Client: My target is a SnoaL-like domain-containing protein from Actinomycetes, possibly just one domain of it.

Target sequence: MADWHWELFQDDLLDGLPVTARAETERLANEIAVRESMVFLEGAAYTGPGPGVRTESRGLLMLTFLTDVRGERIVVVQVSWFG

Starting nanobody: QVQLVESGGGLVQPGGSLRLSCVASGFTSSPGIRTYTGWFRQAPGKEREGLSRISSGPDALTSYSDSVKGRFTISRDNAKNTVYLQMNSLKPEDTAVYYCARLDLSIDGSDANLYWGQGTQVTVSS

Structure prediction before any mutation:
Amino acid sequence: MADWHWELFQDDLLDGLPVTARAETERLANEIAVRESMVFLEGAAYTGPGPGVRTESRGLLMLTFLTDVRGERIVVVQVSWFG
Amino acid sequence: QVQLVESGGGLVQPGGSLRLSCVASGFTSSPGIRTYTGWFRQAPGKEREGLSRISSGPDALTSYSDSVKGRFTISRDNAKNTVYLQMNSLKPEDTAVYYCARLDLSIDGSDANLYWGQGTQVTVSS
């Protein structure tokens, strides 16, 4: 299997964010993808319930994301920057 | 101070074998923490690739990417705080820097900490 990746739910989700917020979003999203790949070892073969939509904060950033286990990816559905 | 250190890399001929080690130090073991360890690699000009993963639980669940399944084996020795990757039937396309990663996840899901080692070079060449 390839390594997990992350995607935006909408192409314009990061529009209007400062460069710093975009960089932190990419960093945190990539880290979440790695962590989810380690928890959901079966990846595309997974047959159980998905973990659903979750929110994670780091500093001034809040990401809302969905883990698509069988798709081996996370999907970022909302980004909030409190800077 | 928590630390992951990879070792066991080097130069090997096609068809050869290597055993990588990932030694963890400074981590606290706790019933409220679940640990996962994985091996990843990155070749020049390519994206990082996940290879194998092992959980800490009594089941010791393992997973392998299709590119290494049947050739690589992940295992662990809890007494030595070490996770291994046995690599057999090595090919030139296995040439990369190999990294271990450790995820400590609280059982209630409130805390997750991801750690990376420095990496060890594996070169498979005639």

How does this binder sit?

Consultant: All structures and binding effects here are predicted, and none is measured. Numbering runs sequentially along each chain, without an antibody scheme.

The binder covers a target helix bearing V34, R35, S37, M38 and V39. It uses Y36 in CDR1, the CDR3 residues A101, L103, A112 and L114, and the framework residues F40 and W116. Its CDR2 residue R53 reaches target D3 and S37, while framework S63 hydrogen-bonds to the backbone of L41 in a target loop. The best design so far is our reference, beginning with this one.

Client: What does G38A+L105F do? Binder G38 in CDR1 grazes target M38, and L105 in CDR3 grazes target V39.

Consultant: It is expected to hurt. The binder has no reliable placement, so any new contacts cannot be trusted. Both substitutions add bulk near the helix, and either might crowd it.

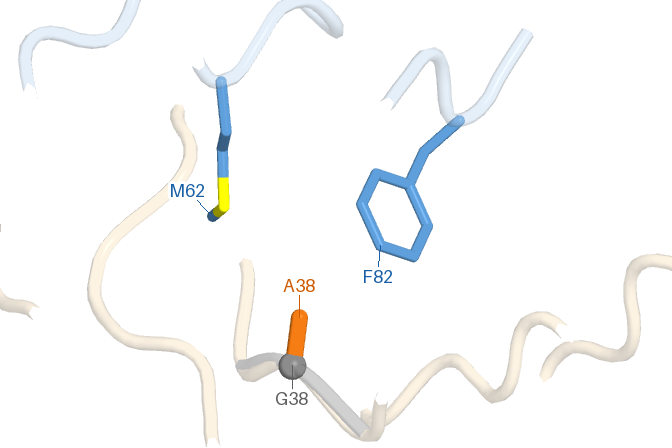
G38A with target M62 and F82; close-ups show the old side chain in gray, the new one in orange and target residues in blue. Here and below, any dashes link polar atoms that lie close in one sampled model; some don't hold up in repeat predictions, and the text doesn't count them.

Client: And T37S+L105F? This pairs the same CDR3 substitution with one at CDR1 residue T37, which brushes target M38.

Consultant: Predicted binding is reduced, and the pose is uncertain. L105F is a suspect because both designs share it, but neither separates it from its partner.

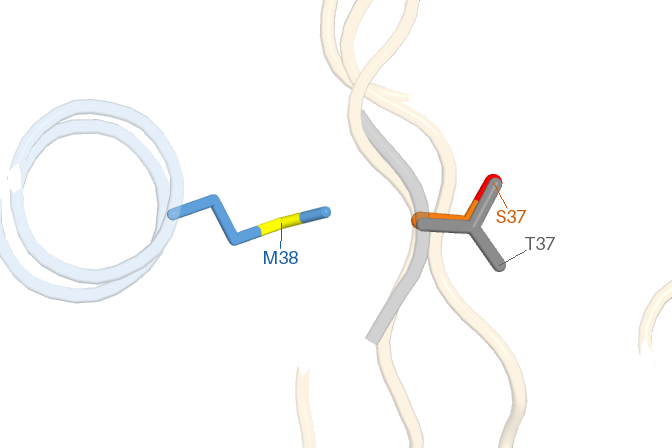
T37S with target M38.

Client: What about R53H+A101V? R53 forms a salt bridge with target D3, hydrogen-bonds to S37 and its backbone, and lies against S37, M38 and L41. Binder A101 rests on target M38.

Consultant: This pair is expected to hurt, and no dependable arrangement emerges. Histidine is shorter than arginine and mostly neutral, so it probably cannot maintain that polar network. The bulkier valine could also contribute.

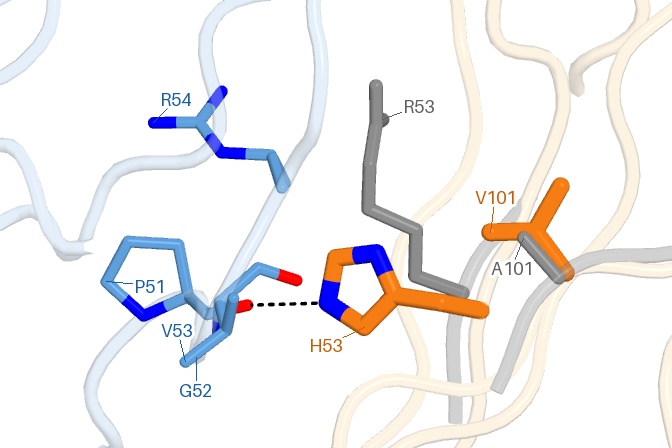
R53H+A101V with target P51, G52, V53 and R54.

Client: How does T62Q fare? T62, in CDR2, only skims target L41.

Consultant: Predicted binding is essentially unchanged, so the reference stays. Q62 makes no lasting target contact, although binder F40 now meets target M38. The threonine's light touch appears dispensable.

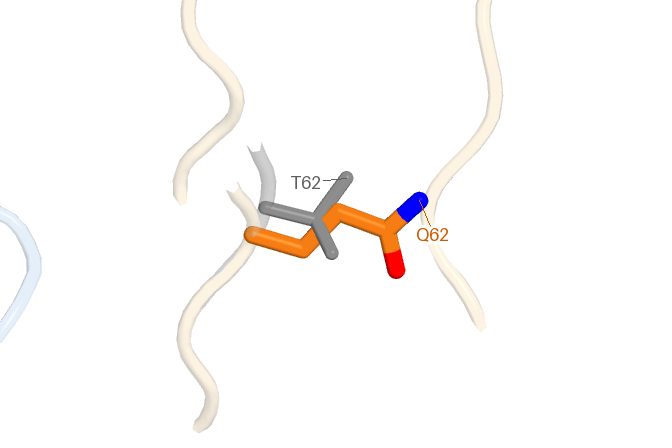
T62Q, with no target residue near enough to draw.

Client: Take T62S+L103Q. Besides changing that light L41 contact, it replaces L103, which lies against target R35 and M38.

Consultant: Predicted binding is reduced, with no trustworthy pose. Since position 62 tolerated glutamine, I suspect L103Q: a polar amide would poorly replace leucine against methionine and the hydrocarbon stem of arginine. The pairing leaves that unproven.

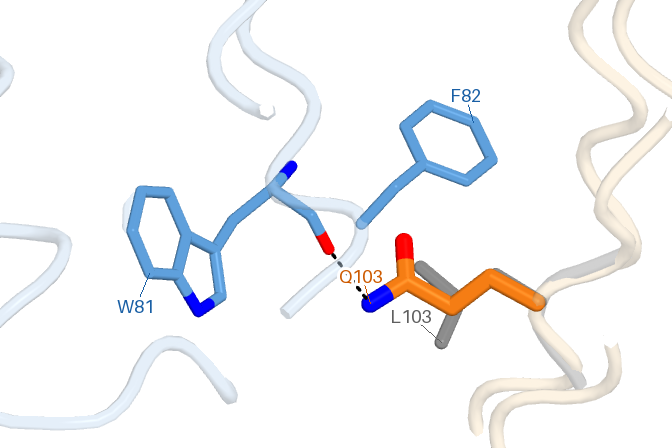
L103Q with target W81 and F82.

Client: What of S55R+T62Y, both in CDR2? S55 has no stable target contact, while T62 skims target L41.

Consultant: Predicted binding is greatly improved, and this design becomes the reference. R55 and Y62 each only brush target L41. Elsewhere, binder L61 settles against L41, and binder F40 gains contact with target M38 as A101 loses it. The larger side chains may reshape CDR2 around the hydrophobic L41, but their own contacts hardly explain so large a gain, and neither can be credited alone.

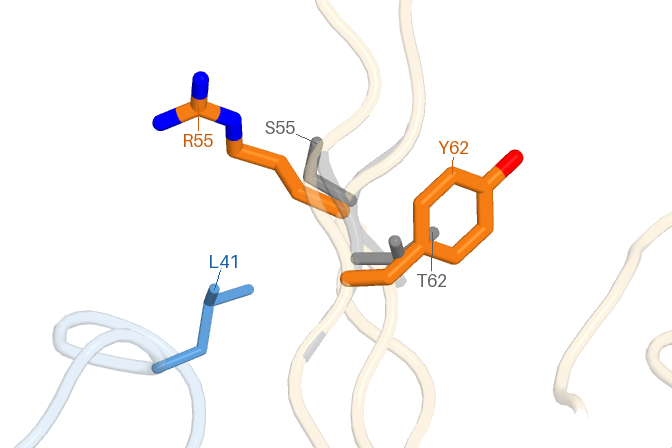
S55R+T62Y with target L41.

Client: On that reference, what does Y36D+R53W do? Y36 covers target M38 and V39, and R53 supplies the bonds to target D3 and S37.

Consultant: It is expected to hurt badly. No convincing pose remains. Aspartate would bring a charge to a hydrophobic patch, and tryptophan cannot form the salt bridge, so either could be responsible.

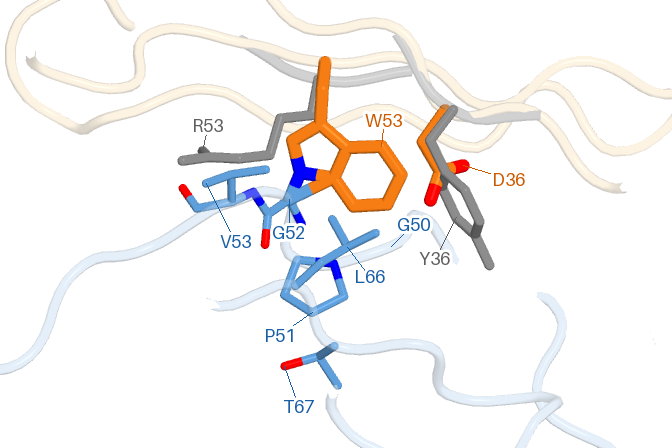
Y36D+R53W with target G50, P51, G52, V53, L66 and T67.

Client: And R55W+R102F? R55 lightly touches target L41, and R102 in CDR3 lightly touches target M38.

Consultant: Predicted binding is sharply reduced, and the placement is unresolved. Those faint contacts do not explain it. Exchanging two positive charges for aromatic rings might alter the conformation of the binder's loops.

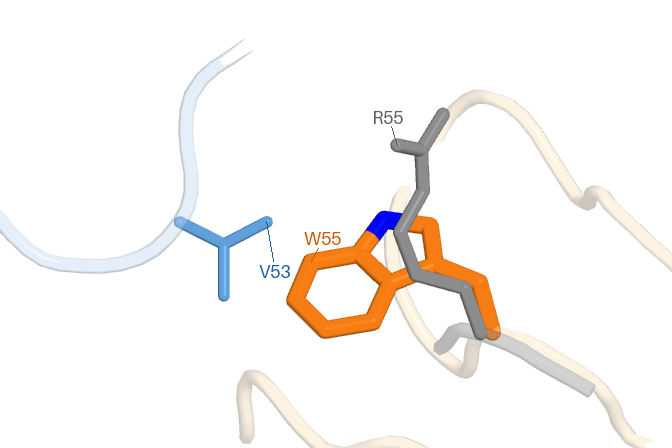
R55W with target V53.

Client: What about L114Q alone? L114 sits against target V34 and R35.

Consultant: That substitution is expected to hurt greatly, and it leaves no reliable pose. Glutamine is near leucine in size but polar, which suggests that this part of the helix needs a hydrophobic partner.

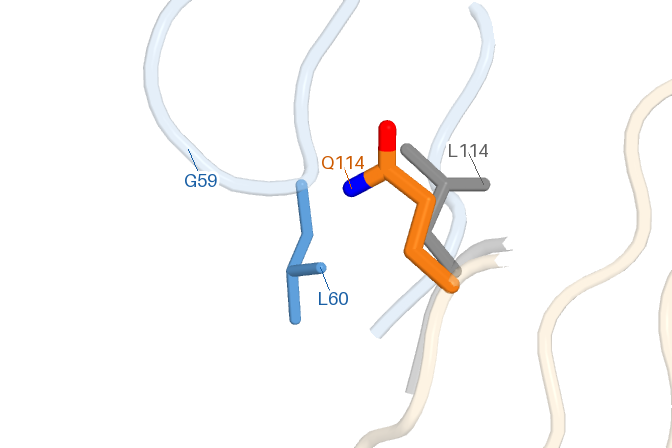
L114Q with target G59 and L60.

Client: How about T35S? This CDR1 threonine has no persistent contact with the target.

Consultant: Predicted binding is about the same, and the reference keeps T35. Serine makes no persistent contact either, so the lost methyl group probably matters little to the interface.

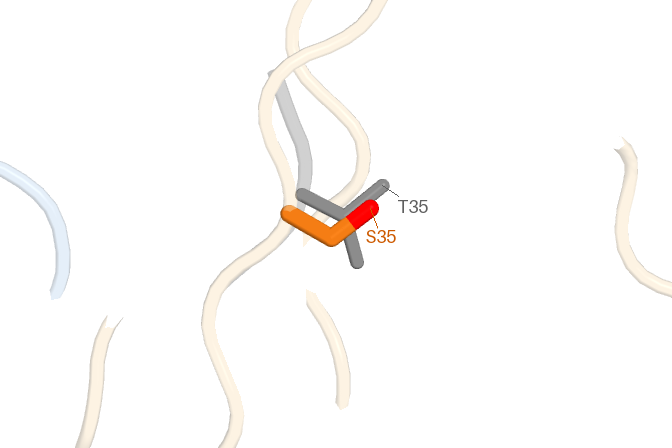
T35S, with no target residue near enough to draw.

Client: Consider Y36W+L61V. Y36 lies over target M38 and V39, and CDR2 residue L61 rests on target L41.

Consultant: Predicted binding is greatly reduced, without a pose I can trust. Both substitutions keep the general chemistry, so shape may be the issue: tryptophan could crowd the helix, or valine could fall short of L41.

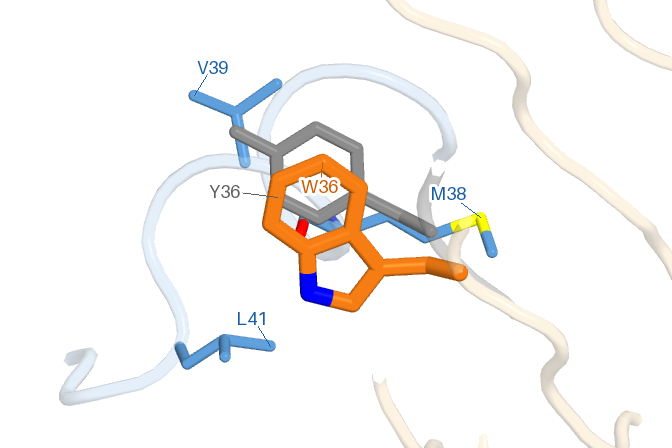
Y36W with target M38, V39 and L41.

Client: What happens with Y36K+Y62T? It replaces the ring over target M38 and V39, and returns Y62, which grazes target L41, to threonine.

Consultant: The combination is expected to hurt severely, and its bound arrangement is unclear. Lysine's charge may suit that nonpolar surface poorly, but the design also undoes half of the adopted CDR2 pair, so the cause is ambiguous.

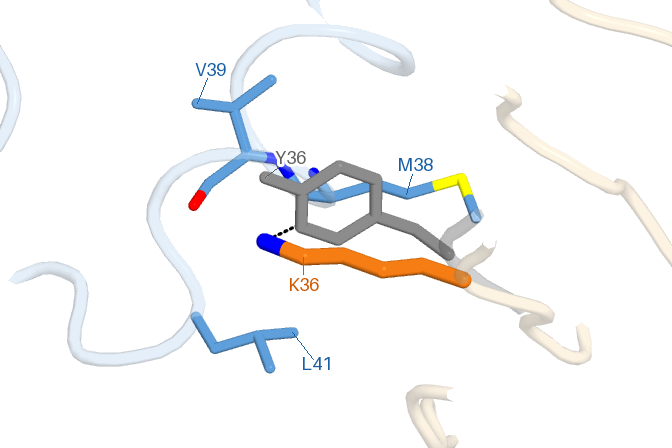
Y36K with target M38, V39 and L41.

Client: And Y36F+L103D? Both original residues contact target M38, with Y36 also on target V39 and L103 on target R35.

Consultant: Predicted binding is much reduced, with no settled placement. Phenylalanine removes only a hydroxyl, making L103D the likelier cause, though it is not isolated. Aspartate could in principle pair with R35, but it gives up the nonpolar surface that leucine offers M38.

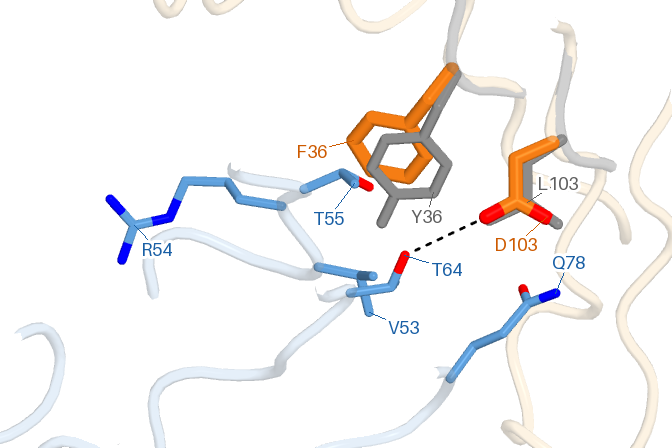
Y36F+L103D with target V53, R54, T55, T64 and Q78.

Client: What does L114T do to the leucine's contact with target V34 and R35?

Consultant: It is expected to hurt greatly, and no credible pose shows new contacts. Threonine is shorter than glutamine and differently shaped, yet both fare poorly. The common loss is probably leucine's hydrophobic surface.

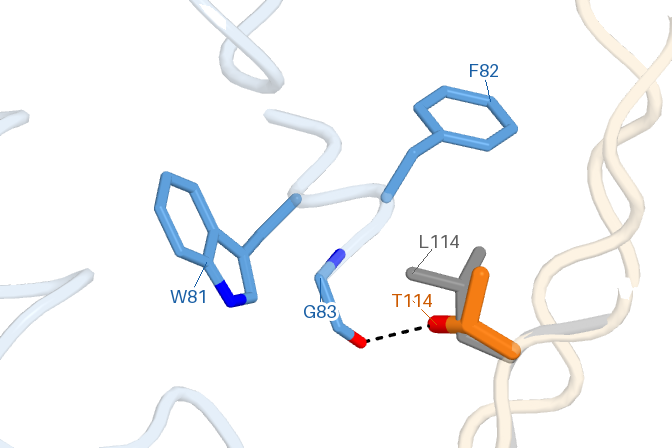
L114T with target W81, F82 and G83.

Client: How does L105I+A112P fare in CDR3? In the reference, L105 just brushes target V39, and A112 just brushes target R35.

Consultant: It is expected to help, and both substitutions enter the reference. I105 still only brushes V39, while P112 presses against R35. Binder F40 loses its contact with target M38. Proline's ring may cover the arginine better or stiffen the loop, although this design cannot apportion the gain.

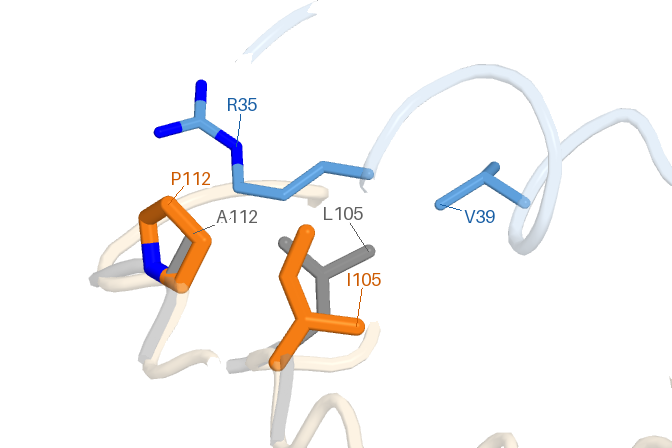
L105I+A112P with target R35 and V39.

Client: What about P112A, which replaces the proline lying against target R35 and keeps I105?

Consultant: Predicted binding is greatly reduced, so the reference retains proline. A112 scarcely reaches R35, and renewed contacts of binder F40 and A101 with target M38 do not compensate. This isolates position 112 and suggests that proline drove the preceding gain, perhaps through fuller contact with R35.

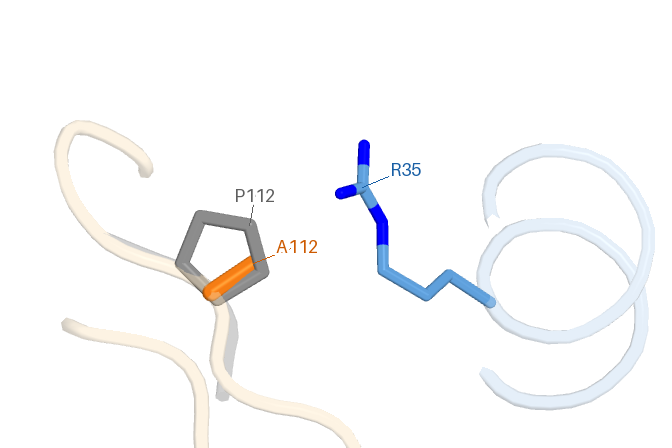
P112A with target R35.

Client: And P112W, at that same contact with target R35?

Consultant: Predicted binding is improved, making this the reference. W112 spreads across target L28, E31, I32, R35 and E56, and hydrogen-bonds to E56 on a strand. Binder I105 now lies against R35, and F40 regains target M38. Binder L114 loses R35, and the backbone of binder G50 loses a hydrogen bond to target D3. The order of alanine, proline and tryptophan suggests that covering more target surface pays here, with the indole NH adding a polar anchor.

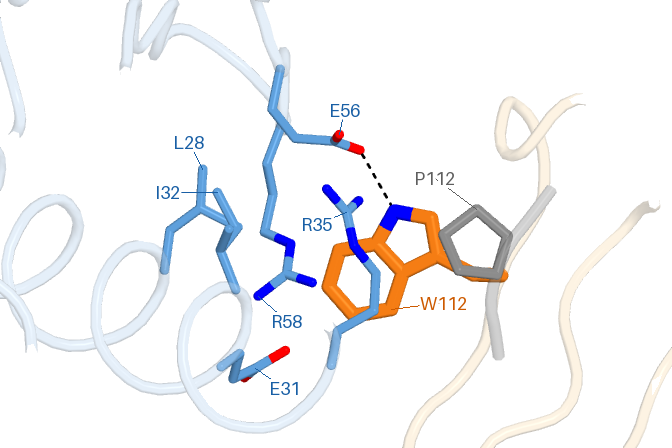
P112W with target L28, E31, I32, R35, E56 and R58.

Client: Which design is best overall?

Consultant: The one carrying S55R+T62Y+L105I+A112W relative to the start. Its predicted binding is greatly improved, and its interface is modelled with confidence.

Its sequence: QVQLVESGGGLVQPGGSLRLSCVASGFTSSPGIRTYTGWFRQAPGKEREGLSRIRSGPDALYSYSDSVKGRFTISRDNAKNTVYLQMNSLKPEDTAVYYCARLDISIDGSDWNLYWGQGTQVTVSS

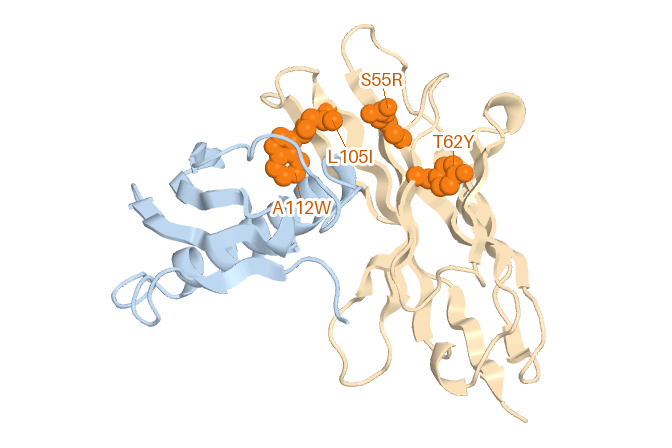
The whole final complex, with the target in pale blue, the binder in pale orange and side chains that differ from the start as orange spheres.

Client: So what does this target want from a binder?

Consultant: The predictions favor hydrophobic cover along the target helix, with polar anchors beside it. The clearest evidence is for tryptophan at binder position 112, spanning helix and strand, and leucine at 114, against target E31 and V34. Binder Y36, F40, L103, I105 and W116 complete the cover of target V34, R35, M38 and V39.

They also favor keeping binder R53 for target D3 and S37, and binder L61 and S63 against target L41, with R55 and Y62 adopted together.

They disfavor alanine at 112 and polar residues at 114. Less certainly, because those substitutions come in pairs, they argue against charge at 36, polar side chains at 103, phenylalanine at 105, and replacing the arginines at 53, 55 and 102.